Client: The target is an ArsR family transcriptional regulator: MCNDVSCKPPEDVPPNWLRLRNFVRALRFPTRWLIIRYIGNGSRSTREIYEYLIKKGEQLTKSGLYYHLSELKNAGIIEVAGYIEEGGGAPEKVWRLKTKKIVINLLETEEAGD

My starting design is an antibody Fv: VH: QVQLQQSGPRLVRPSQTLSLTCAISGDSVSSSKGLWSWIRQSPSRGLEWLGRTYFPSPQFNKYAVSVESRITVNPDTSRNQFTLQLNSVTPEDTALYYCARDYWDDFGESYIDYWGQGTLVTVSS VL: QSALTQPASVSGSPGQSITISCTGTSSDIGRYDQVHWYQQHPDKAPKVLLYEVSNRASGVSSRFSGSKSGNTASLTISGLQAEDQADYHCQSYDSSNRTVFGGGTKLTVL

Computed backbone of the complex, before any changes:
Amino acid sequence: MCNDVSCKPPEDVPPNWLRLRNFVRALRFPTRWLIIRYIGNGSRSTREIYEYLIKKGEQLTKSGLYYHLSELKNAGIIEVAGYIEEGGGAPEKVWRLKTKKIVINLLETEEAGD
Amino acid sequence: QVQLQQSGPRLVRPSQTLSLTCAISGDSVSSSKGLWSWIRQSPSRGLEWLGRTYFPSPQFNKYAVSVESRITVNPDTSRNQFTLQLNSVTPEDTALYYCARDYWDDFGESYIDYWGQGTLVTVSS
Amino acid sequence: QSALTQPASVSGSPGQSITISCTGTSSDIGRYDQVHWYQQHPDKAPKVLLYEVSNRASGVSSRFSGSKSGNTASLTISGLQAEDQADYHCQSYDSSNRTVFGGGTKLTVL
């Protein structure tokens, strides 16, 4: 198994190592924790999240927020919950948490079901 | 680099269905960054947007009022393309037809960033 | 017809500046900064020139600039050149988020 963060892991590396790496990359920035907490158990539009972060003093562009949301989505932490038509031309995305808990089993075993 | 390649007939008889295909390279029809549009152009009407679709949520598809009773725009993930079907055509549907990608951000702001090459369609007997 | 009003034609001499207007209503151009401009040379597909009022698309000269005031957007071309001779289309959205185009403006370089 490859233990160096810079090397490409072998094909048989346990899936939990790749999940941990993806979550660490996604969760390394304090701004993304503010987003997670602000969404909470409900849902928030992209514009609501943007305005909240600006109010909290974040120095953030619209494209910067897009990148944060993309990283959280790609890690499986948030998902698009729906769309609203309040932002102009195309529907605006509404976000919710896809998971509220991350569990990494340090001892990889075969898991029932999936 | 995104490219849109159109195909379809150049001549259609009145009352038939016009079907055009737009093949996508450099992007996916299921991309979260794209909405997929059809636009036509004629000397008398200029550019006329016909409709758009996006893969994950078809309830947000929009069609121009002038054609909404006759038009369908469908994605096809297996061939990475999208199609236009316009039913019951008349000579007034004669135009140069373009497919297009609307760039689409998370705020719902969008603009057309790629156009197909155009297909001149004549509707006549 | 077109929901957005553009002049049918505009002309200018090389080196001059010209402005093309695009006028809508408070329910389209006046709502948000959702005004886009497309350049179309003869026998070619349109291509995006400016988006969201004033942002230039990749590879577009700084001679092209855009602005909006109230219900009217403007495209300004400074230092006019022969290759700028083309049709120019503005685009926005109506109150139901349908795409609307202007009637187009033919720019002639004298």

How does it sit?

Consultant: Every structure and outcome here is predicted, with no measurements involved. HC and LC mark the binder's heavy and light chains, each numbered sequentially.

CDR-H3 is central. HC Trp104 lies against target Tyr83, Ala90, Pro91 and Lys93, HC Asp106 forms a salt bridge with that lysine, and HC Phe107 rests among the target's helices. CDR-H2 covers target Tyr83 and Pro91, while the light chain meets the target's glycine-rich loop at Glu86 to Gly89.

Client: Does changing HC serine 57 to leucine outperform the starting design?

Consultant: No, they are predicted to perform alike. Either side chain at this CDR-H2 position touches target Tyr83, so the extra hydrophobic bulk seems to add little. The start remains our working design.

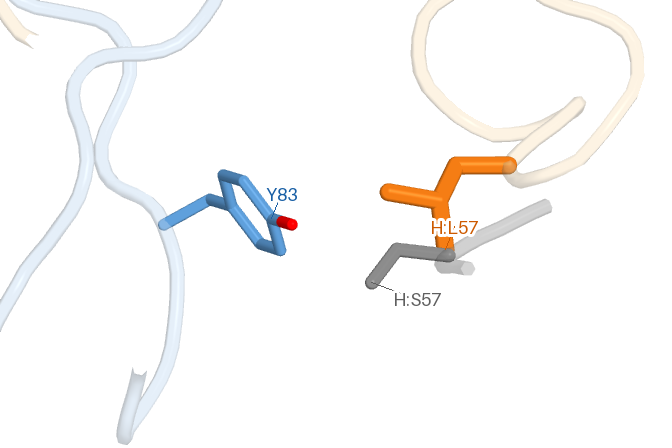
HC serine 57 to leucine beside target Tyr83, with the old side chain gray, the new one orange and the target blue. Only one of the repeated predictions is pictured each time, with dashes for its possible hydrogen bonds; the text counts only contacts that most of the models share.

Client: What would you expect from HC aspartate 106 to leucine?

Consultant: Expect weaker binding. The aspartate pairs with target Lys93, fits against Thr46 and Tyr66, and makes backbone hydrogen bonds to Thr46 and Lys93. Leucine cannot supply the charge, a plausible cause, though the variant has no reliable placement to inspect. Aspartate stays.

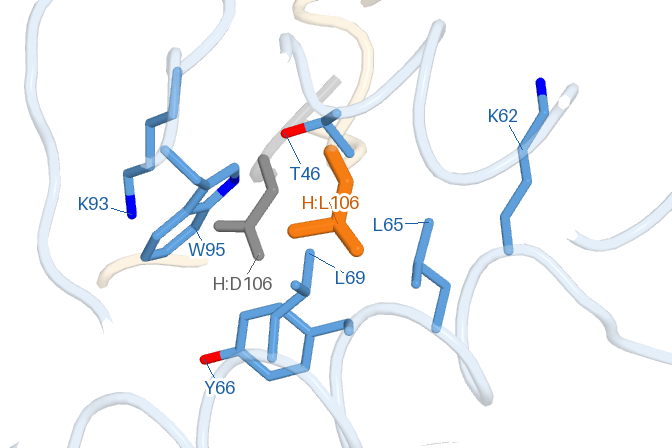
HC aspartate 106 to leucine, with target Thr46, Tyr66, Lys93 and Trp95.

Client: Does HC proline 56 to phenylalanine, together with HC phenylalanine 107 to glutamine, reduce the hold on the target?

Consultant: Yes, the predicted hold is reduced. HC Pro56 in CDR-H2 has no consistent contact, whereas HC Phe107 lies against target Thr46, Arg47, Tyr50 and Lys62. Polar glutamine may suit that pocket poorly, but the variant's structure is uncertain and either change could be responsible. Neither is kept.

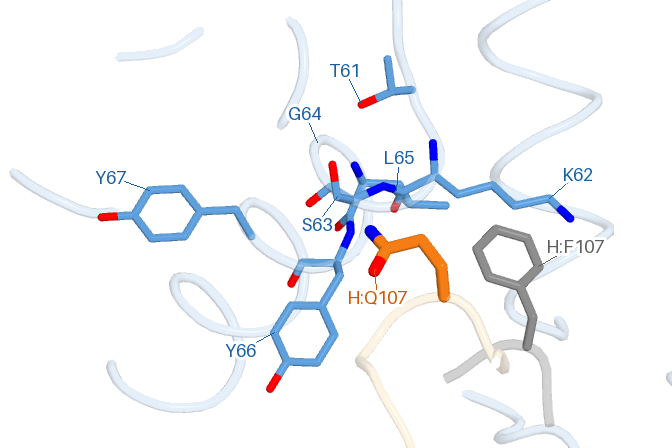
HC phenylalanine 107 to glutamine, overlaid on the earlier design's pose, near target Lys62, Leu65 and Tyr66.

Client: Would HC phenylalanine 107 to methionine bind any differently?

Consultant: Yes, far more strongly, by prediction. Methionine preserves the contacts with target Thr46, Arg47, Tyr50 and Lys62, including the backbone hydrogen bond to Arg47, and also reaches Tyr66. HC Asp105 gains a hydrogen bond to that tyrosine, and LC Gln34 gains one to the backbone of target Gly88. A flexible hydrophobic chain probably fits here better than a rigid ring. This becomes the working design.

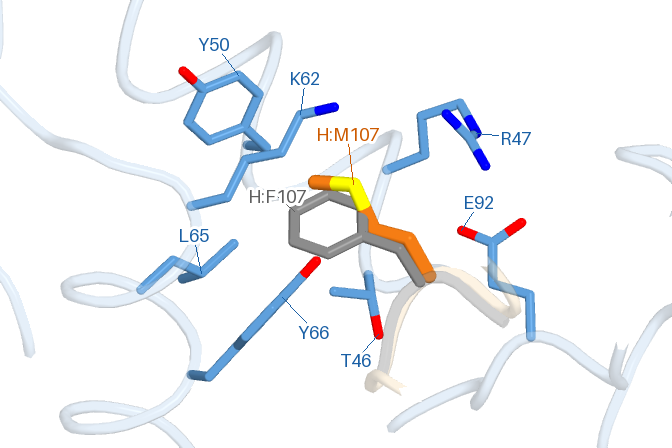
HC phenylalanine 107 to methionine among target Thr46, Arg47, Tyr50, Lys62 and Tyr66.

Client: Up, down or flat: how does HC glutamate 109 to aspartate affect binding?

Consultant: Flat, as modelled. In the working design, this CDR-H3 glutamate forms salt bridges with target Arg47 and Lys62. The shorter aspartate reaches only the lysine, which suggests the arginine pairing is dispensable. The change is not carried forward.

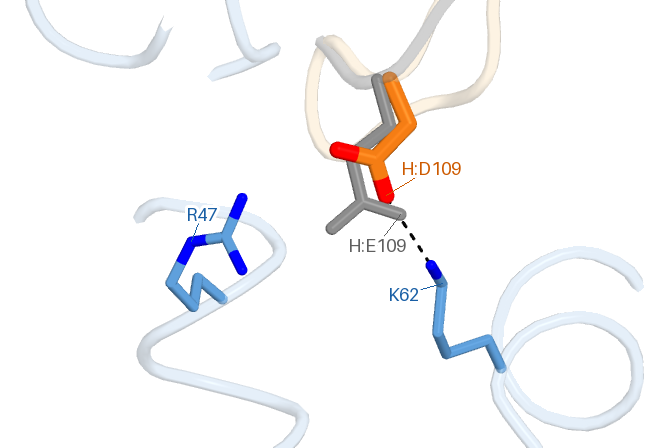
HC glutamate 109 to aspartate, with target Arg47 and Lys62.

Client: Is HC serine 32 to aspartate, plus HC glutamate 109 to asparagine, predicted to strengthen or weaken binding?

Consultant: Predicted to strengthen it. In CDR-H1, HC Ser32 only grazes target Lys93, while aspartate forms a salt bridge with Lys73 and a backbone hydrogen bond to Lys93. HC Asn109 gives up the glutamate's salt bridges and just brushes target Arg47 and Tyr66. The negative charge may be more useful in its new location, but this step cannot separate the changes. Both join the working design.

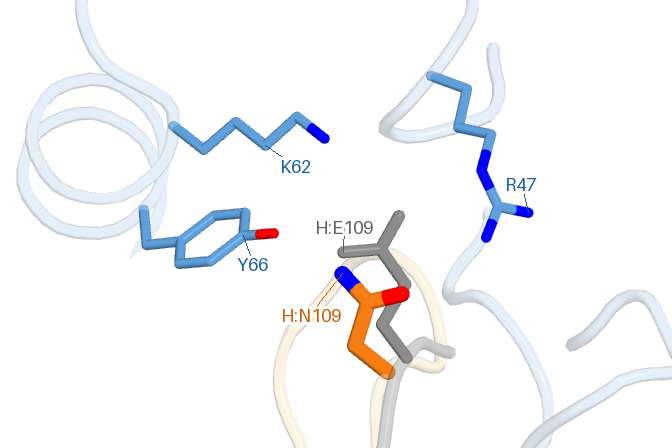
HC glutamate 109 to asparagine, with target Arg47, Lys62 and Tyr66.

Client: Does returning HC methionine 107 to phenylalanine outperform that design?

Consultant: No, it is predicted to underperform. The ring touches target Leu65 instead of Tyr66, and HC Asp105 loses its hydrogen bond to that tyrosine. This supports the idea that methionine helps by engaging target Tyr66, and methionine stays.

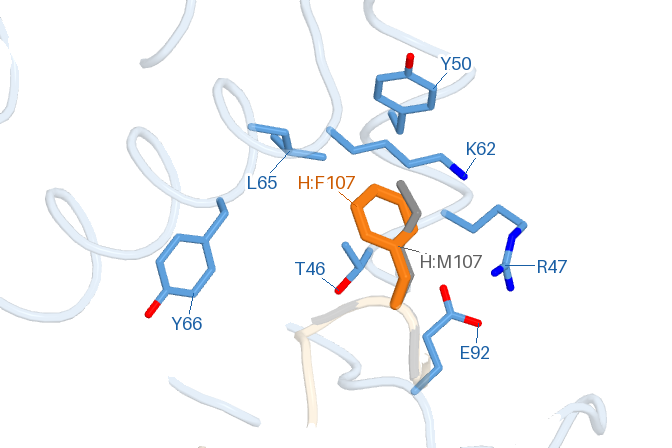
HC methionine 107 to phenylalanine among target Arg47, Tyr50, Lys62, Leu65 and Tyr66.

Client: What should I expect from HC methionine 107 to phenylalanine combined with HC serine 110 to tyrosine?

Consultant: Expect much weaker binding. HC Ser110 in CDR-H3 scarcely reaches target Ala90, and a bulky tyrosine might crowd the loop, adding to the cost of losing methionine. With no dependable structure for the variant, that is conjecture. Both are left out.

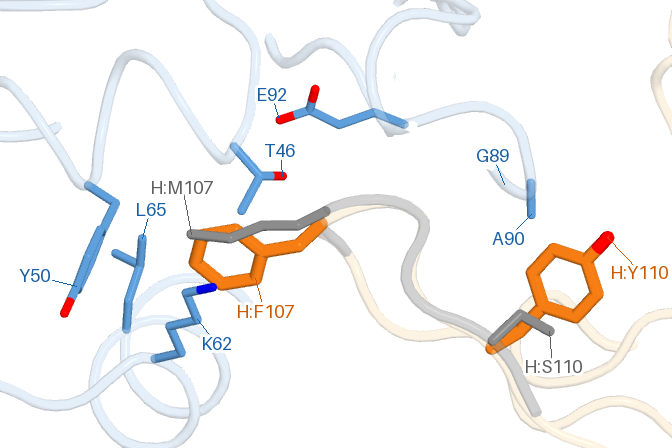
HC methionine 107 to phenylalanine and HC serine 110 to tyrosine, with target Thr46, Tyr50, Lys62 and Ala90.

Client: Do HC serine 57 to leucine and HC proline 58 to serine together loosen the hold?

Consultant: No, the computed hold is essentially unaffected. Leucine again meets target Tyr83 as serine does, and neither residue at HC position 58 makes a lasting contact. This part of CDR-H2 seems tolerant. The working design stands.

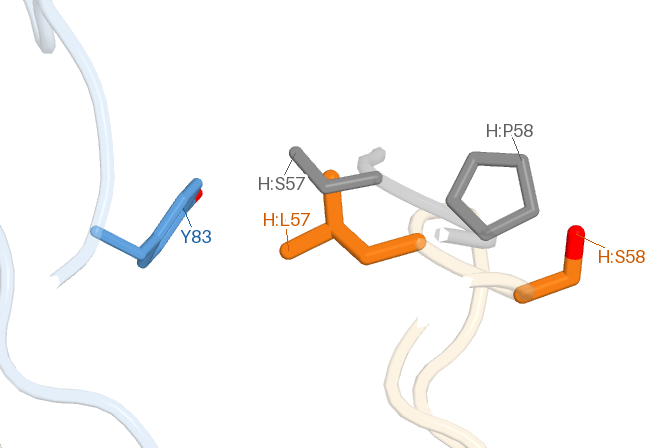
HC serine 57 to leucine and HC proline 58 to serine, with target Tyr83.

Client: Would HC tyrosine 54 to tryptophan make a difference?

Consultant: Yes, it is expected to bind far more weakly. This CDR-H2 tyrosine rests on target Ala90 and Pro91, whereas tryptophan rests on Tyr83 and Pro91. Elsewhere, HC Asp32 loses its bonds to target Lys73 and Lys93, and HC Ser57 leaves target Tyr83. The larger ring may displace its neighbours, despite some new packing elsewhere. It is not adopted.

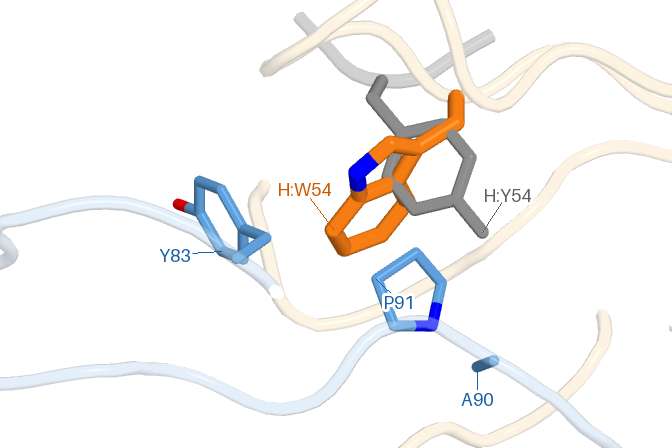
HC tyrosine 54 to tryptophan beside target Tyr83, Ala90 and Pro91.

Client: Up, down or flat for LC aspartate 94 to tyrosine?

Consultant: Flat, in the prediction. This CDR-L3 aspartate shares a backbone hydrogen bond with target Gly88, while tyrosine makes no stable contact. LC Asn97 gains packing against that glycine, perhaps compensating. The working design keeps aspartate.

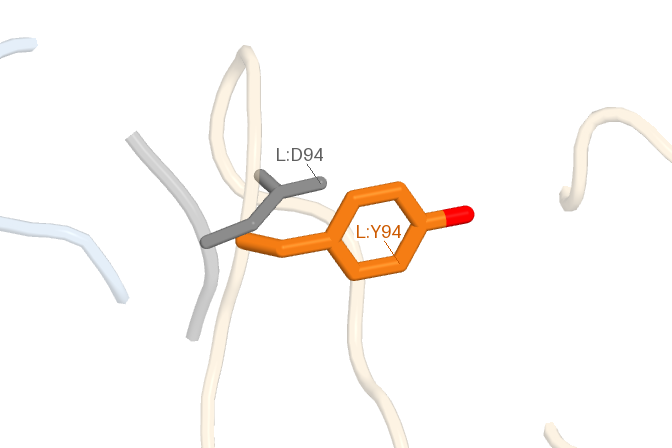
LC aspartate 94 to tyrosine, with no target residue near enough to draw.

Client: Should HC methionine 107 to lysine strengthen or weaken binding?

Consultant: It is predicted to weaken it greatly. Lysine is also long and flexible, but it would put a positive charge where methionine nestles between target Arg47 and Lys62. Repulsion is a reasonable inference, although the variant cannot be placed reliably. Methionine remains.

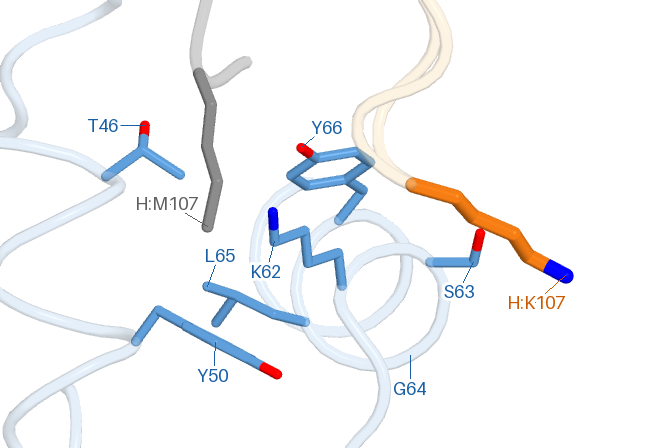
HC methionine 107 to lysine, overlaid on the earlier design's pose, near target Thr46, Tyr50, Lys62 and Tyr66.

Client: Does HC aspartate 105 to glutamate, with HC glycine 108 to proline, outperform the working design?

Consultant: No, its predicted binding falls far short. In CDR-H3, HC Asp105 hydrogen-bonds to target Tyr66, and HC Gly108 bonds backbone to backbone with target Ala90. Glutamate lengthens the side chain, while proline restricts the backbone and lacks an amide hydrogen. Either could disrupt the loop, and no trustworthy structure distinguishes them. Neither goes forward.

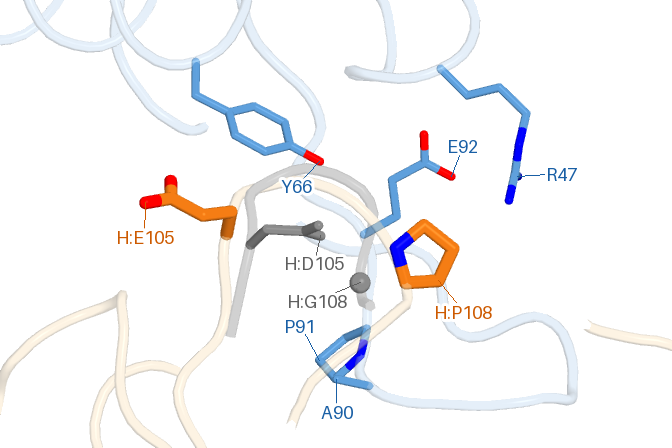
HC aspartate 105 to glutamate and HC glycine 108 to proline, with target Arg47, Tyr66, Ala90 and Pro91.

Client: What would you expect of HC aspartate 106 to threonine?

Consultant: Expect far weaker binding. Threonine still hydrogen-bonds to target Thr46 and the Lys93 backbone, but loses the Lys93 salt bridge and the packing against Thr46 and Trp95. HC Asp105 also loses its hydrogen bond to target Tyr66. Since leucine fares poorly too, the charge probably matters, and aspartate is retained.

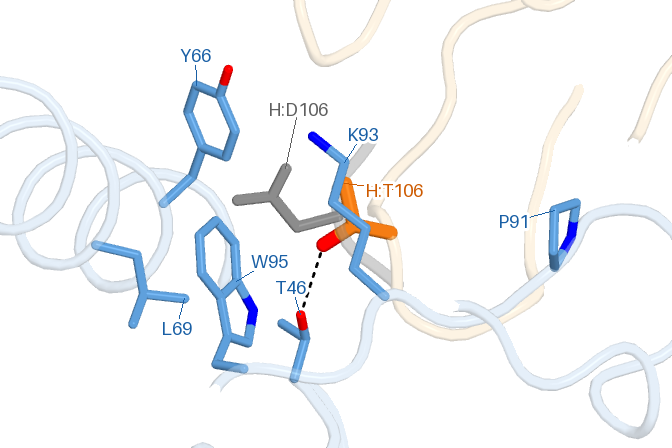
HC aspartate 106 to threonine among target Thr46, Tyr66, Lys93 and Trp95.

Client: Does LC asparagine 97 to serine reduce the hold?

Consultant: No, the modelled hold is about the same. This CDR-L3 asparagine touches target Glu85 and hydrogen-bonds to the backbone of Gly87, Gly88 and Gly89. Serine keeps only the Gly88 bond, so the contacts do not explain the tolerance. The working design is unchanged.

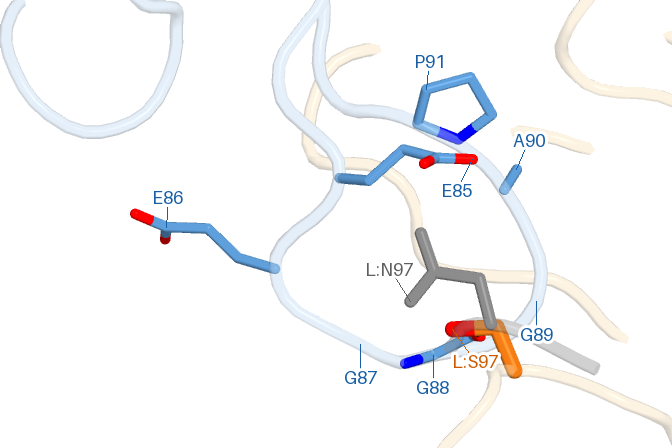
LC asparagine 97 to serine beside target Glu85 through Pro91.

Client: Would LC tyrosine 93 to leucine bind any differently?

Consultant: Yes, much more weakly, as computed. The CDR-L3 tyrosine covers target Gly88 and Gly89, while leucine reaches only Gly89. LC Asn97 also loses target Gly87, and HC Tyr54 loses target Pro91. Glycines leave their backbone exposed, which probably suits a flat ring better than a branched chain. Tyrosine stays.

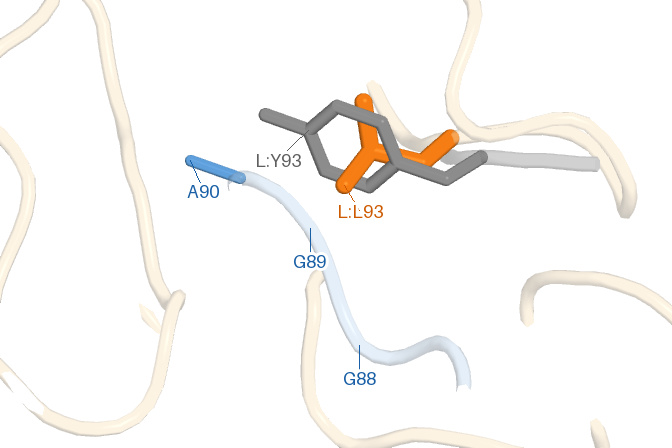
LC tyrosine 93 to leucine, with target Gly88, Gly89 and Ala90.

Client: Is HC tyrosine 54 to phenylalanine predicted to strengthen or weaken binding?

Consultant: Predicted to strengthen it. Without the hydroxyl, the ring keeps target Pro91 and trades Ala90 for Tyr83. HC Pro56 now meets target Tyr83 too, and LC Gln34 hydrogen-bonds to the backbone of target Gly87, though some contacts elsewhere lapse. Tryptophan also reaches Tyr83 yet fares badly, so the benefit probably depends on a compact ring rather than that contact alone. The change enters the working design.

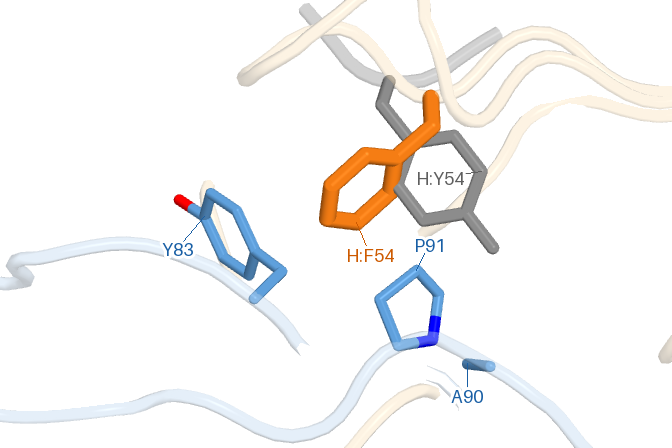
HC tyrosine 54 to phenylalanine beside target Tyr83, Ala90 and Pro91.

Client: Which design comes out best overall?

Consultant: The one combining HC serine 32 to aspartate, HC tyrosine 54 to phenylalanine, HC phenylalanine 107 to methionine and HC glutamate 109 to asparagine: VH: QVQLQQSGPRLVRPSQTLSLTCAISGDSVSSDKGLWSWIRQSPSRGLEWLGRTFFPSPQFNKYAVSVESRITVNPDTSRNQFTLQLNSVTPEDTALYYCARDYWDDMGNSYIDYWGQGTLVTVSS VL: QSALTQPASVSGSPGQSITISCTGTSSDIGRYDQVHWYQQHPDKAPKVLLYEVSNRASGVSSRFSGSKSGNTASLTISGLQAEDQADYHCQSYDSSNRTVFGGGTKLTVL

It is predicted to bind far better than the start, with a confidently modelled interface. Here HC Asp32 forms its salt bridge with target Lys93.

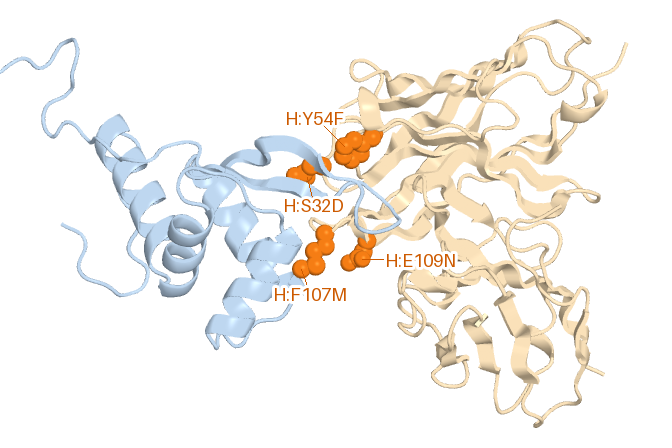
The whole final complex, with the target pale blue, the binder pale orange and side chains differing from the start as orange spheres.

Client: So what does this target want from a binder?

Consultant: The predictions favor a CDR-H3 with a negative charge at HC position 106 for target Lys93, and flexible, uncharged methionine at HC 107 reaching target Tyr66. They favor compact phenylalanine at HC 54 against target Tyr83 and Pro91, and an aromatic ring at LC 93 over the glycine loop. HC Trp104 and HC Phe60 provide further packing, though no step varies them. HC Asp32 and HC Asn109 are supported only as a pair, as is keeping HC Asp105 and HC Gly108.

HC positions 57 and 58 and LC positions 94 and 97 tolerate the changes tried. The predictions argue against removing the charge at HC 106, placing lysine or phenylalanine at HC 107, enlarging the ring at HC 54, or giving up the ring at LC 93.